The target was a stress-response A/B barrel domain-containing protein from Verrucomicrobiota, possibly a single domain of it.

Target sequence: MVHHVVLFKLKPEVTPARIEEMMMNTRMQLLKIPEVLSIKCGKRIDPELPWPFFIAIDFESMDKFEIFREDPIQVKFMEEVIKPNTADSLSLDFEMDPGKDVRFS

The site combined a largely acidic helical face (M62, D63, E66, I67, R69, E70), a hydrophobic patch (V6, F8, M78, I82) and a strand running through D88, S89, S91 and D93. The binder was a nanobody, numbered sequentially along its chain.

Starting sequence: QVQLVESGGGLVRPGGSLRLSCAASGSNFSRLAMGWYRQAPGKQRELVARIYSSGFIFYADSVKGRFTISRDNAKNAVYLQMNSLKPEDTAVYYCNARDQNFFFEQYWGQGTQVTVSS

Co-folded model of the target and the binder:
Amino acid sequence: MVHHVVLFKLKPEVTPARIEEMMMNTRMQLLKIPEVLSIKCGKRIDPELPWPFFIAIDFESMDKFEIFREDPIQVKFMEEVIKPNTADSLSLDFEMDPGKDVRFS
Amino acid sequence: QVQLVESGGGLVRPGGSLRLSCAASGSNFSRLAMGWYRQAPGKQRELVARIYSSGFIFYADSVKGRFTISRDNAKNAVYLQMNSLKPEDTAVYYCNARDQNFFFEQYWGQGTQVTVSS
């Protein structure tokens, strides 16, 4: 299982309200893509720290991630939602073994 | 800005081999995910192979076992070794670069023609 995380630096004009719109659009649009197993996004609790917005998506494999990247919905989402609001990004891909994750009590 | 220049295309008989090369300039090559796309007449352009700076490689099912993508970061180059070529591999092959940190930054070469026929 692959965990894909993108951290975003946003353009100066992006407000907290715009970030909320980006979060809604992320969930509404990207969940339509069959290869997406789960999606999370959020805004930084401390707005004075760098990286105010993130998207995290799970895929079965890197092959499924590559198929996701070519999906027209993803391409359009990145052009219309992410690119107009983003100054910089950091994309990180991690291998996960969710069957070994431990529940906390 | 990244500029990409392909070379190595040509005419080859079925079962033959070709090696495509793509020289990249004007950017930090080590941040680029490098790839090859192809477009046959009347068809949509399709991803053939991609290689990440990590060494992860994707191949389309139609070329697995026959094509090998590689990169040389010292020379800012990516290569596609195409073996066991078939007439259905006939297409214009395009080098593509995507910034691994910025989803929308991608660049295309001019394309190089590969023709597989007797």

Its framework and CDR2 lay against the helical face, while CDR3 reached the patch and strand. All structures and outcomes here were computed, with no binding measurements behind them.

## Variant 1

F102->K, in CDR3, had a positive predicted effect. Phenylalanine had rested against the target's D88, whereas lysine formed a salt bridge with it and hydrogen-bonded to the S89 backbone. A cation probably suited this acidic spot better than a ring, and the binder's F56, F58 and F103 also gained packing. This became the working design.

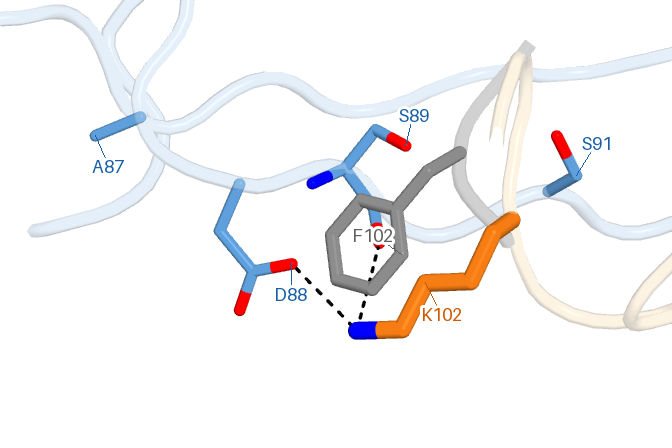
F102->K near target D88 and S89, with the old side chain gray, the new one orange and target residues blue. The close-ups each come from a single predicted structure, whose polar contacts are dashed; a bond that most other predictions lack is treated as absent in the text.

## Variant 2

The predicted effect of Y52->F, in CDR2, was strongly negative. Tyrosine had packed against target M62 and E66 and hydrogen-bonded to E66 and R69. Without its hydroxyl, the nanobody could not be placed reliably, suggesting that these charged surroundings called for a polar tip.

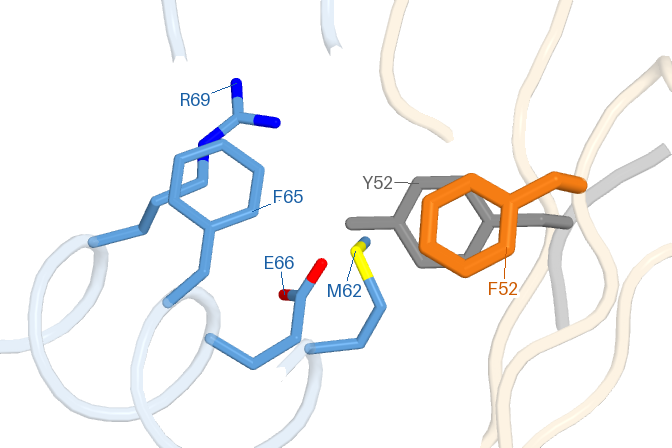
Y52->F with target M62, E66 and R69.

## Variant 3

R98->Y, in CDR3, was predicted to be neutral. Tyrosine kept the packing against target R69 and removed a close pairing of positive charges. However, the salt bridge from binder R50 to target E70 disappeared, possibly cancelling that relief. R98 stayed.

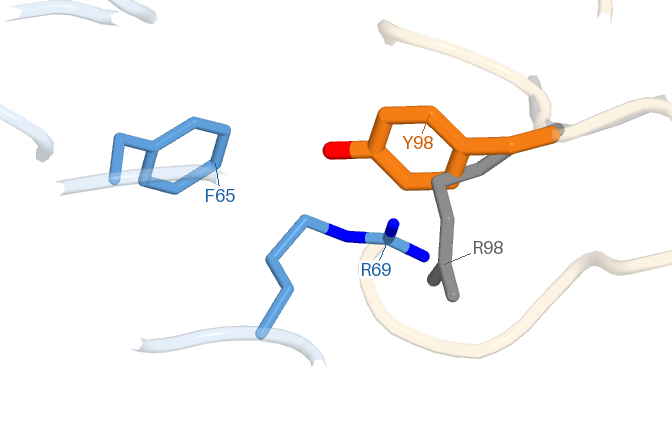
R98->Y beside target F65 and R69.

## Variant 4

For F56->L, in CDR2, the predicted effect was negative. The ring had covered target M62 and D63, but leucine reached only M62. The smaller side chain seemed to cover too little of the helix, and F56 was kept.

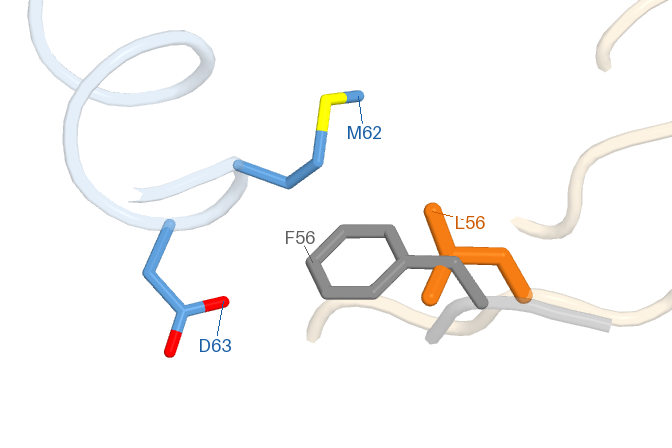
F56->L with target M62 and D63.

## Variant 5

Q100->E, in CDR3, left the prediction essentially unchanged. Both residues only grazed target S91, so the new charge apparently had nothing to engage. It was not adopted.

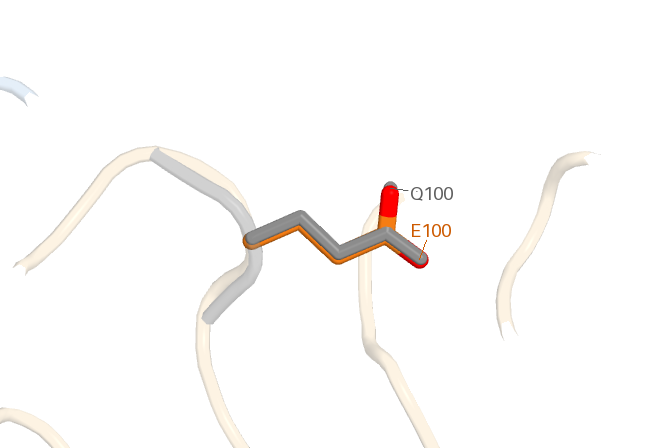
Q100->E, with no target residue near enough to draw.

## Variant 6

Together, the CDR3 substitutions R98->Y, N101->L and F103->V had a neutral predicted effect. Y98 again removed the like-charge pairing with target R69, and binder R50 again lost its bridge to E70. L101 kept the backbone hydrogen bond to target S91 and added packing on L90. V103 retained the V6 contact and the backbone bond to S89, exchanging F8 and I82 for packing on M78 and S89. Gains and losses may have offset each other, and none of the three was carried forward.

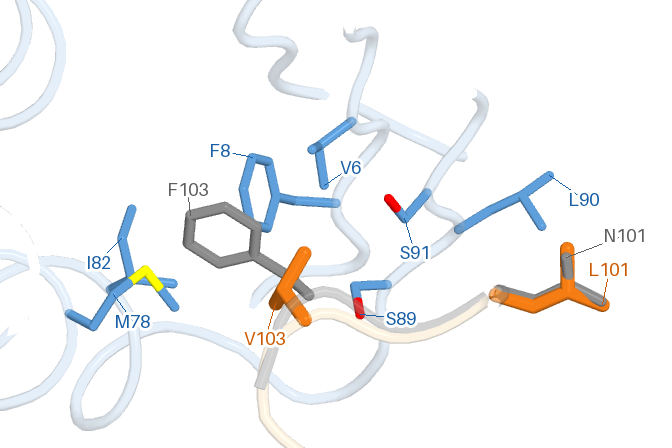
F103->V and N101->L among target V6, M78, S89, L90 and S91.

## Variant 7

Y52->V had a strongly negative predicted effect, leaving no dependable binding pose. Valine offered neither tyrosine's reach nor its ability to hydrogen-bond to target E66 and R69. As with phenylalanine, a purely nonpolar side chain appeared unsuitable here.

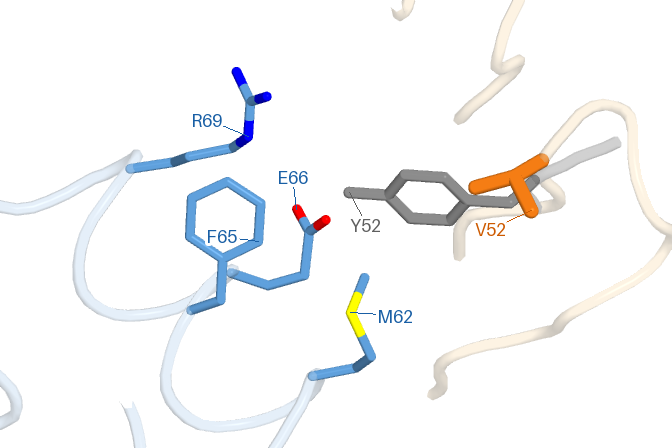
Y52->V near target M62, E66 and R69.

## Variant 8

With F104->S, in CDR3, the predicted effect was negative. Phenylalanine had spread across target M78, I82, K83 and T86, while serine touched only M78. Losing that broad nonpolar contact was the likely cost, and F104 remained.

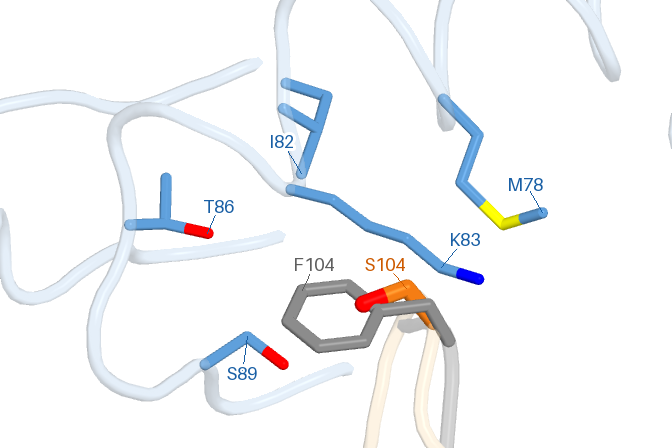
F104->S with target M78, I82, K83 and T86.

## Variant 9

Combining R98->S, F103->M and F104->I gave a negative predicted effect. S98 hardly reached target R69. M103 packed on V6 and M78 but gave up F8, I82 and the backbone bond to S89, while I104 held only K83 and T86. Binder F56 also lost contact with D63. Thinner coverage of the hydrophobic patch was a plausible cause, though no single substitution could be blamed. The set was dropped.

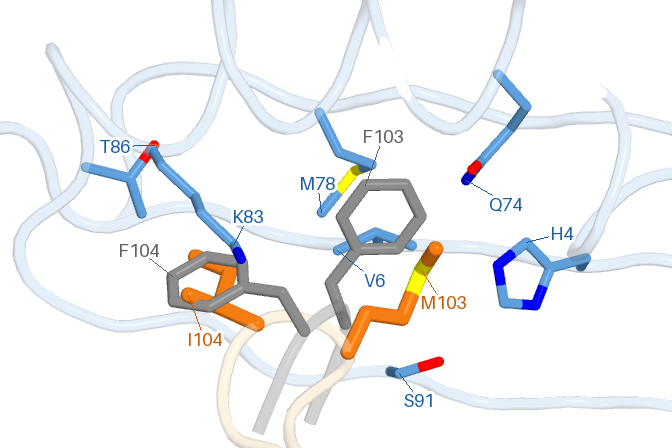
F103->M and F104->I near target V6, M78, K83 and T86.

## Variant 10

The predicted effect of F58->L, in CDR2, was sharply negative. The ring had lain across target D63, E66 and I67, and with leucine no convincing complex emerged. A broad, flat side chain may have been needed to seat CDR2 on this helix.

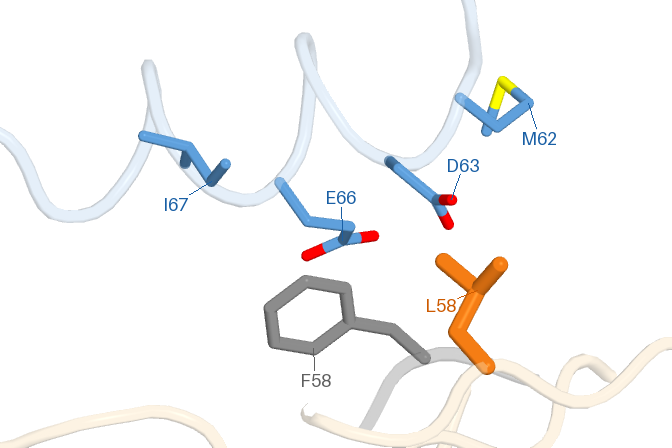
F58->L against target D63, E66 and I67.

## Variant 11

Y52->R had a positive predicted effect. Arginine gave up tyrosine's hydrogen bonds to target E66 and R69, kept the M62 packing and reached D93 to form a salt bridge. An unfavorable approach between binder R50 and target R69 also disappeared. Alongside the phenylalanine and valine results, this suggested that the position needed a long side chain with a polar end, whose partner could vary. R52 joined K102 in the working design.

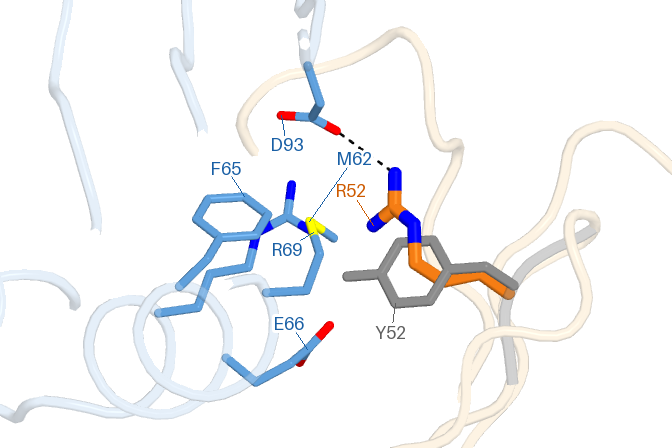
Y52->R with target M62, E66, R69 and D93.

## Variant 12

For F103->S, the predicted effect was neutral. Serine lost the packing on target V6, F8 and I82, but kept the backbone bond to S89 and added a side-chain hydrogen bond to it. Binder R50 moved back near R69. The contacts did not fully explain this tolerance, but the ring appeared dispensable. The working design kept F103.

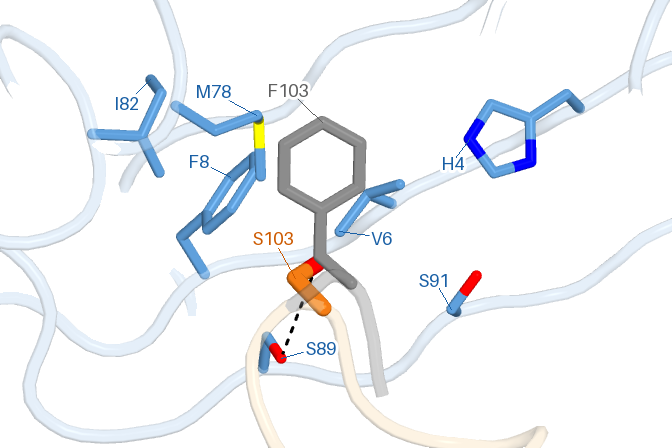
F103->S among target V6, F8, I82 and S89.

## Variant 13

I57->V, in CDR2, made no appreciable predicted difference. Either side chain merely brushed target D63, so trimming a methyl group probably changed little at the interface. I57 was retained.

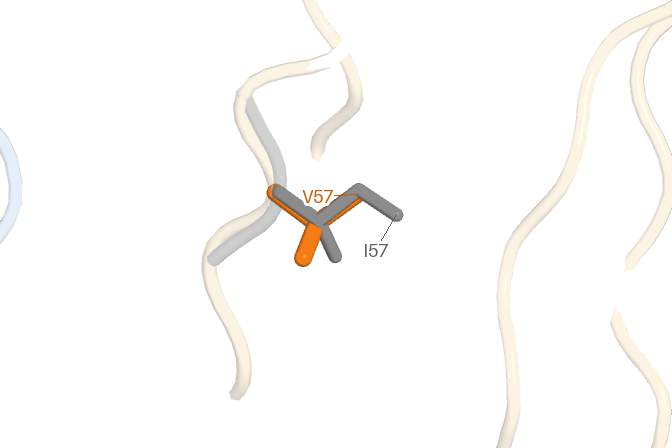
I57->V, with no target residue within drawing distance.

## Variant 14

The joint predicted effect of F56->Y, F103->V and F104->Y was positive. Y56 stayed on target M62 and hydrogen-bonded to both the side chain and backbone of D63. V103 packed on V6, F8, M78 and S89, and its backbone bonded to R69 as well as S89. Y104 still covered M78, I82 and K83, and now hydrogen-bonded to T86. The tyrosines seemed to preserve aromatic coverage while satisfying polar neighbors, but this variant could not apportion the credit. All three entered the working design.

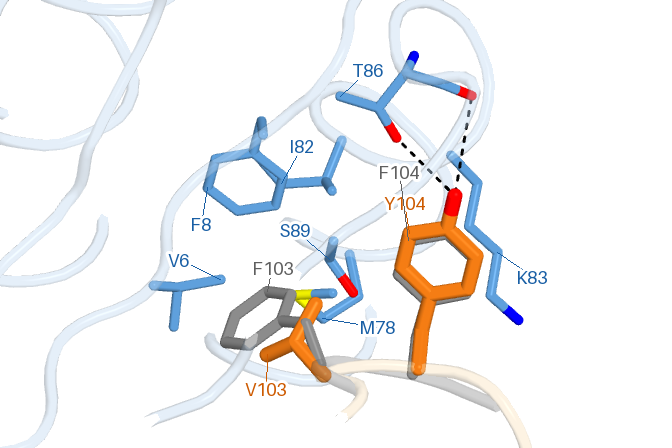
F103->V and F104->Y with target V6, F8, M78, I82, K83 and T86.

## Variant 15

The reversion Y104->F was neutral in the prediction. Phenylalanine packed on target T86 instead of hydrogen-bonding to it and kept M78, I82 and K83, while binder V103 lost touch with F8. The ring therefore seemed to matter more than the hydroxyl. Y104 stayed.

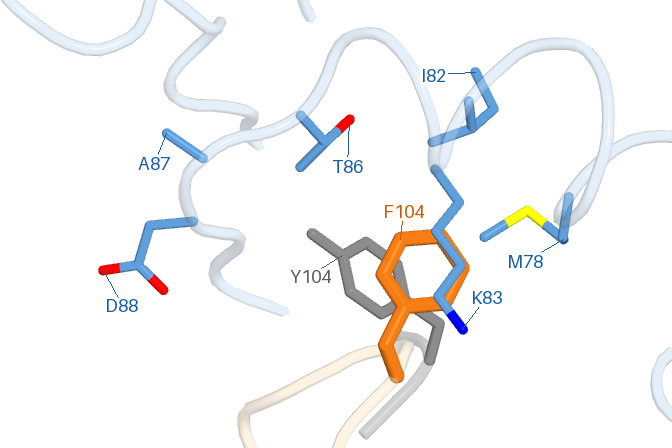
Y104->F beside target M78, I82, K83 and T86.

## Variant 16

On its own, N101->L had a neutral predicted effect. The backbone-to-backbone hydrogen bond with target S91 persisted, and added packing on L90 brought no evident benefit. This position appeared to work mainly through its backbone, so N101 remained.

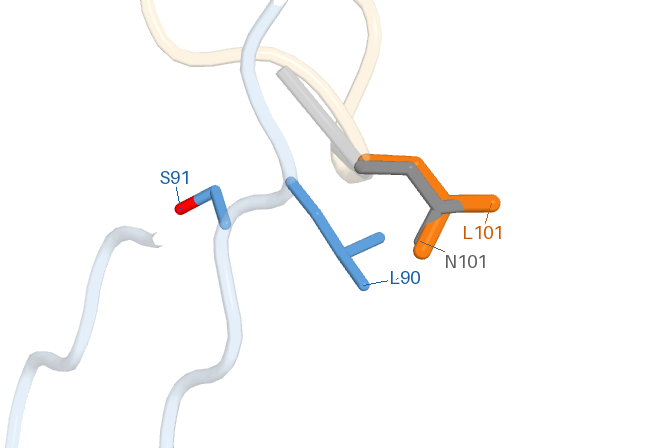
N101->L with target L90 and S91.

## The resulting design

The best design was variant 14, carrying Y52->R, F56->Y, F102->K, F103->V and F104->Y. Its predicted improvement over the start was large, and its interface was modelled with confidence.

Final sequence: QVQLVESGGGLVRPGGSLRLSCAASGSNFSRLAMGWYRQAPGKQRELVARIRSSGYIFYADSVKGRFTISRDNAKNAVYLQMNSLKPEDTAVYYCNARDQNKVYEQYWGQGTQVTVSS

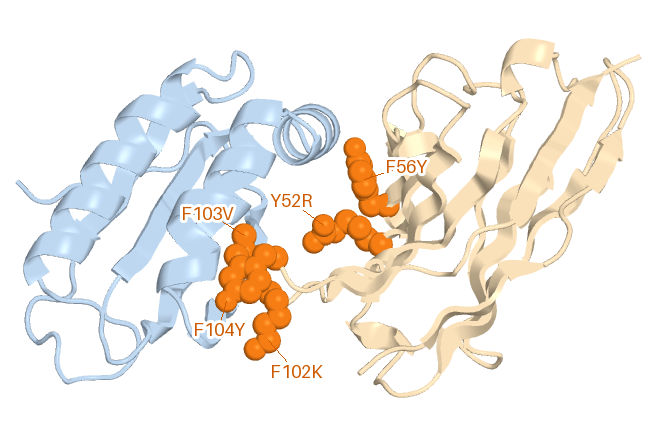
The whole final complex, with the target pale blue, the binder pale orange and side chains that differ from the start as orange spheres.

## What the target wanted

The predictions favored positive charges facing the target's acidic residues: binder K102 at D88 and R52 at D93. R50 bridged E66 and E70, with Y37 and L47 also contacting E70, although these three binder positions were never varied.

Aromatic rings were preferred at binder positions 56 and 58 on the helical face, and at 104 over target M78, I82 and K83. Positions 101 and 103 held the strand through backbone bonds to S91 and S89 and tolerated quite different side chains. The substitutions tried at 57 and 100 mattered little, as did relieving the charge pairing at 98 with tyrosine.

The changes to avoid, according to the predictions, were a nonpolar residue at 52, leucine in place of the rings at 58 or 56, and a small side chain at 104.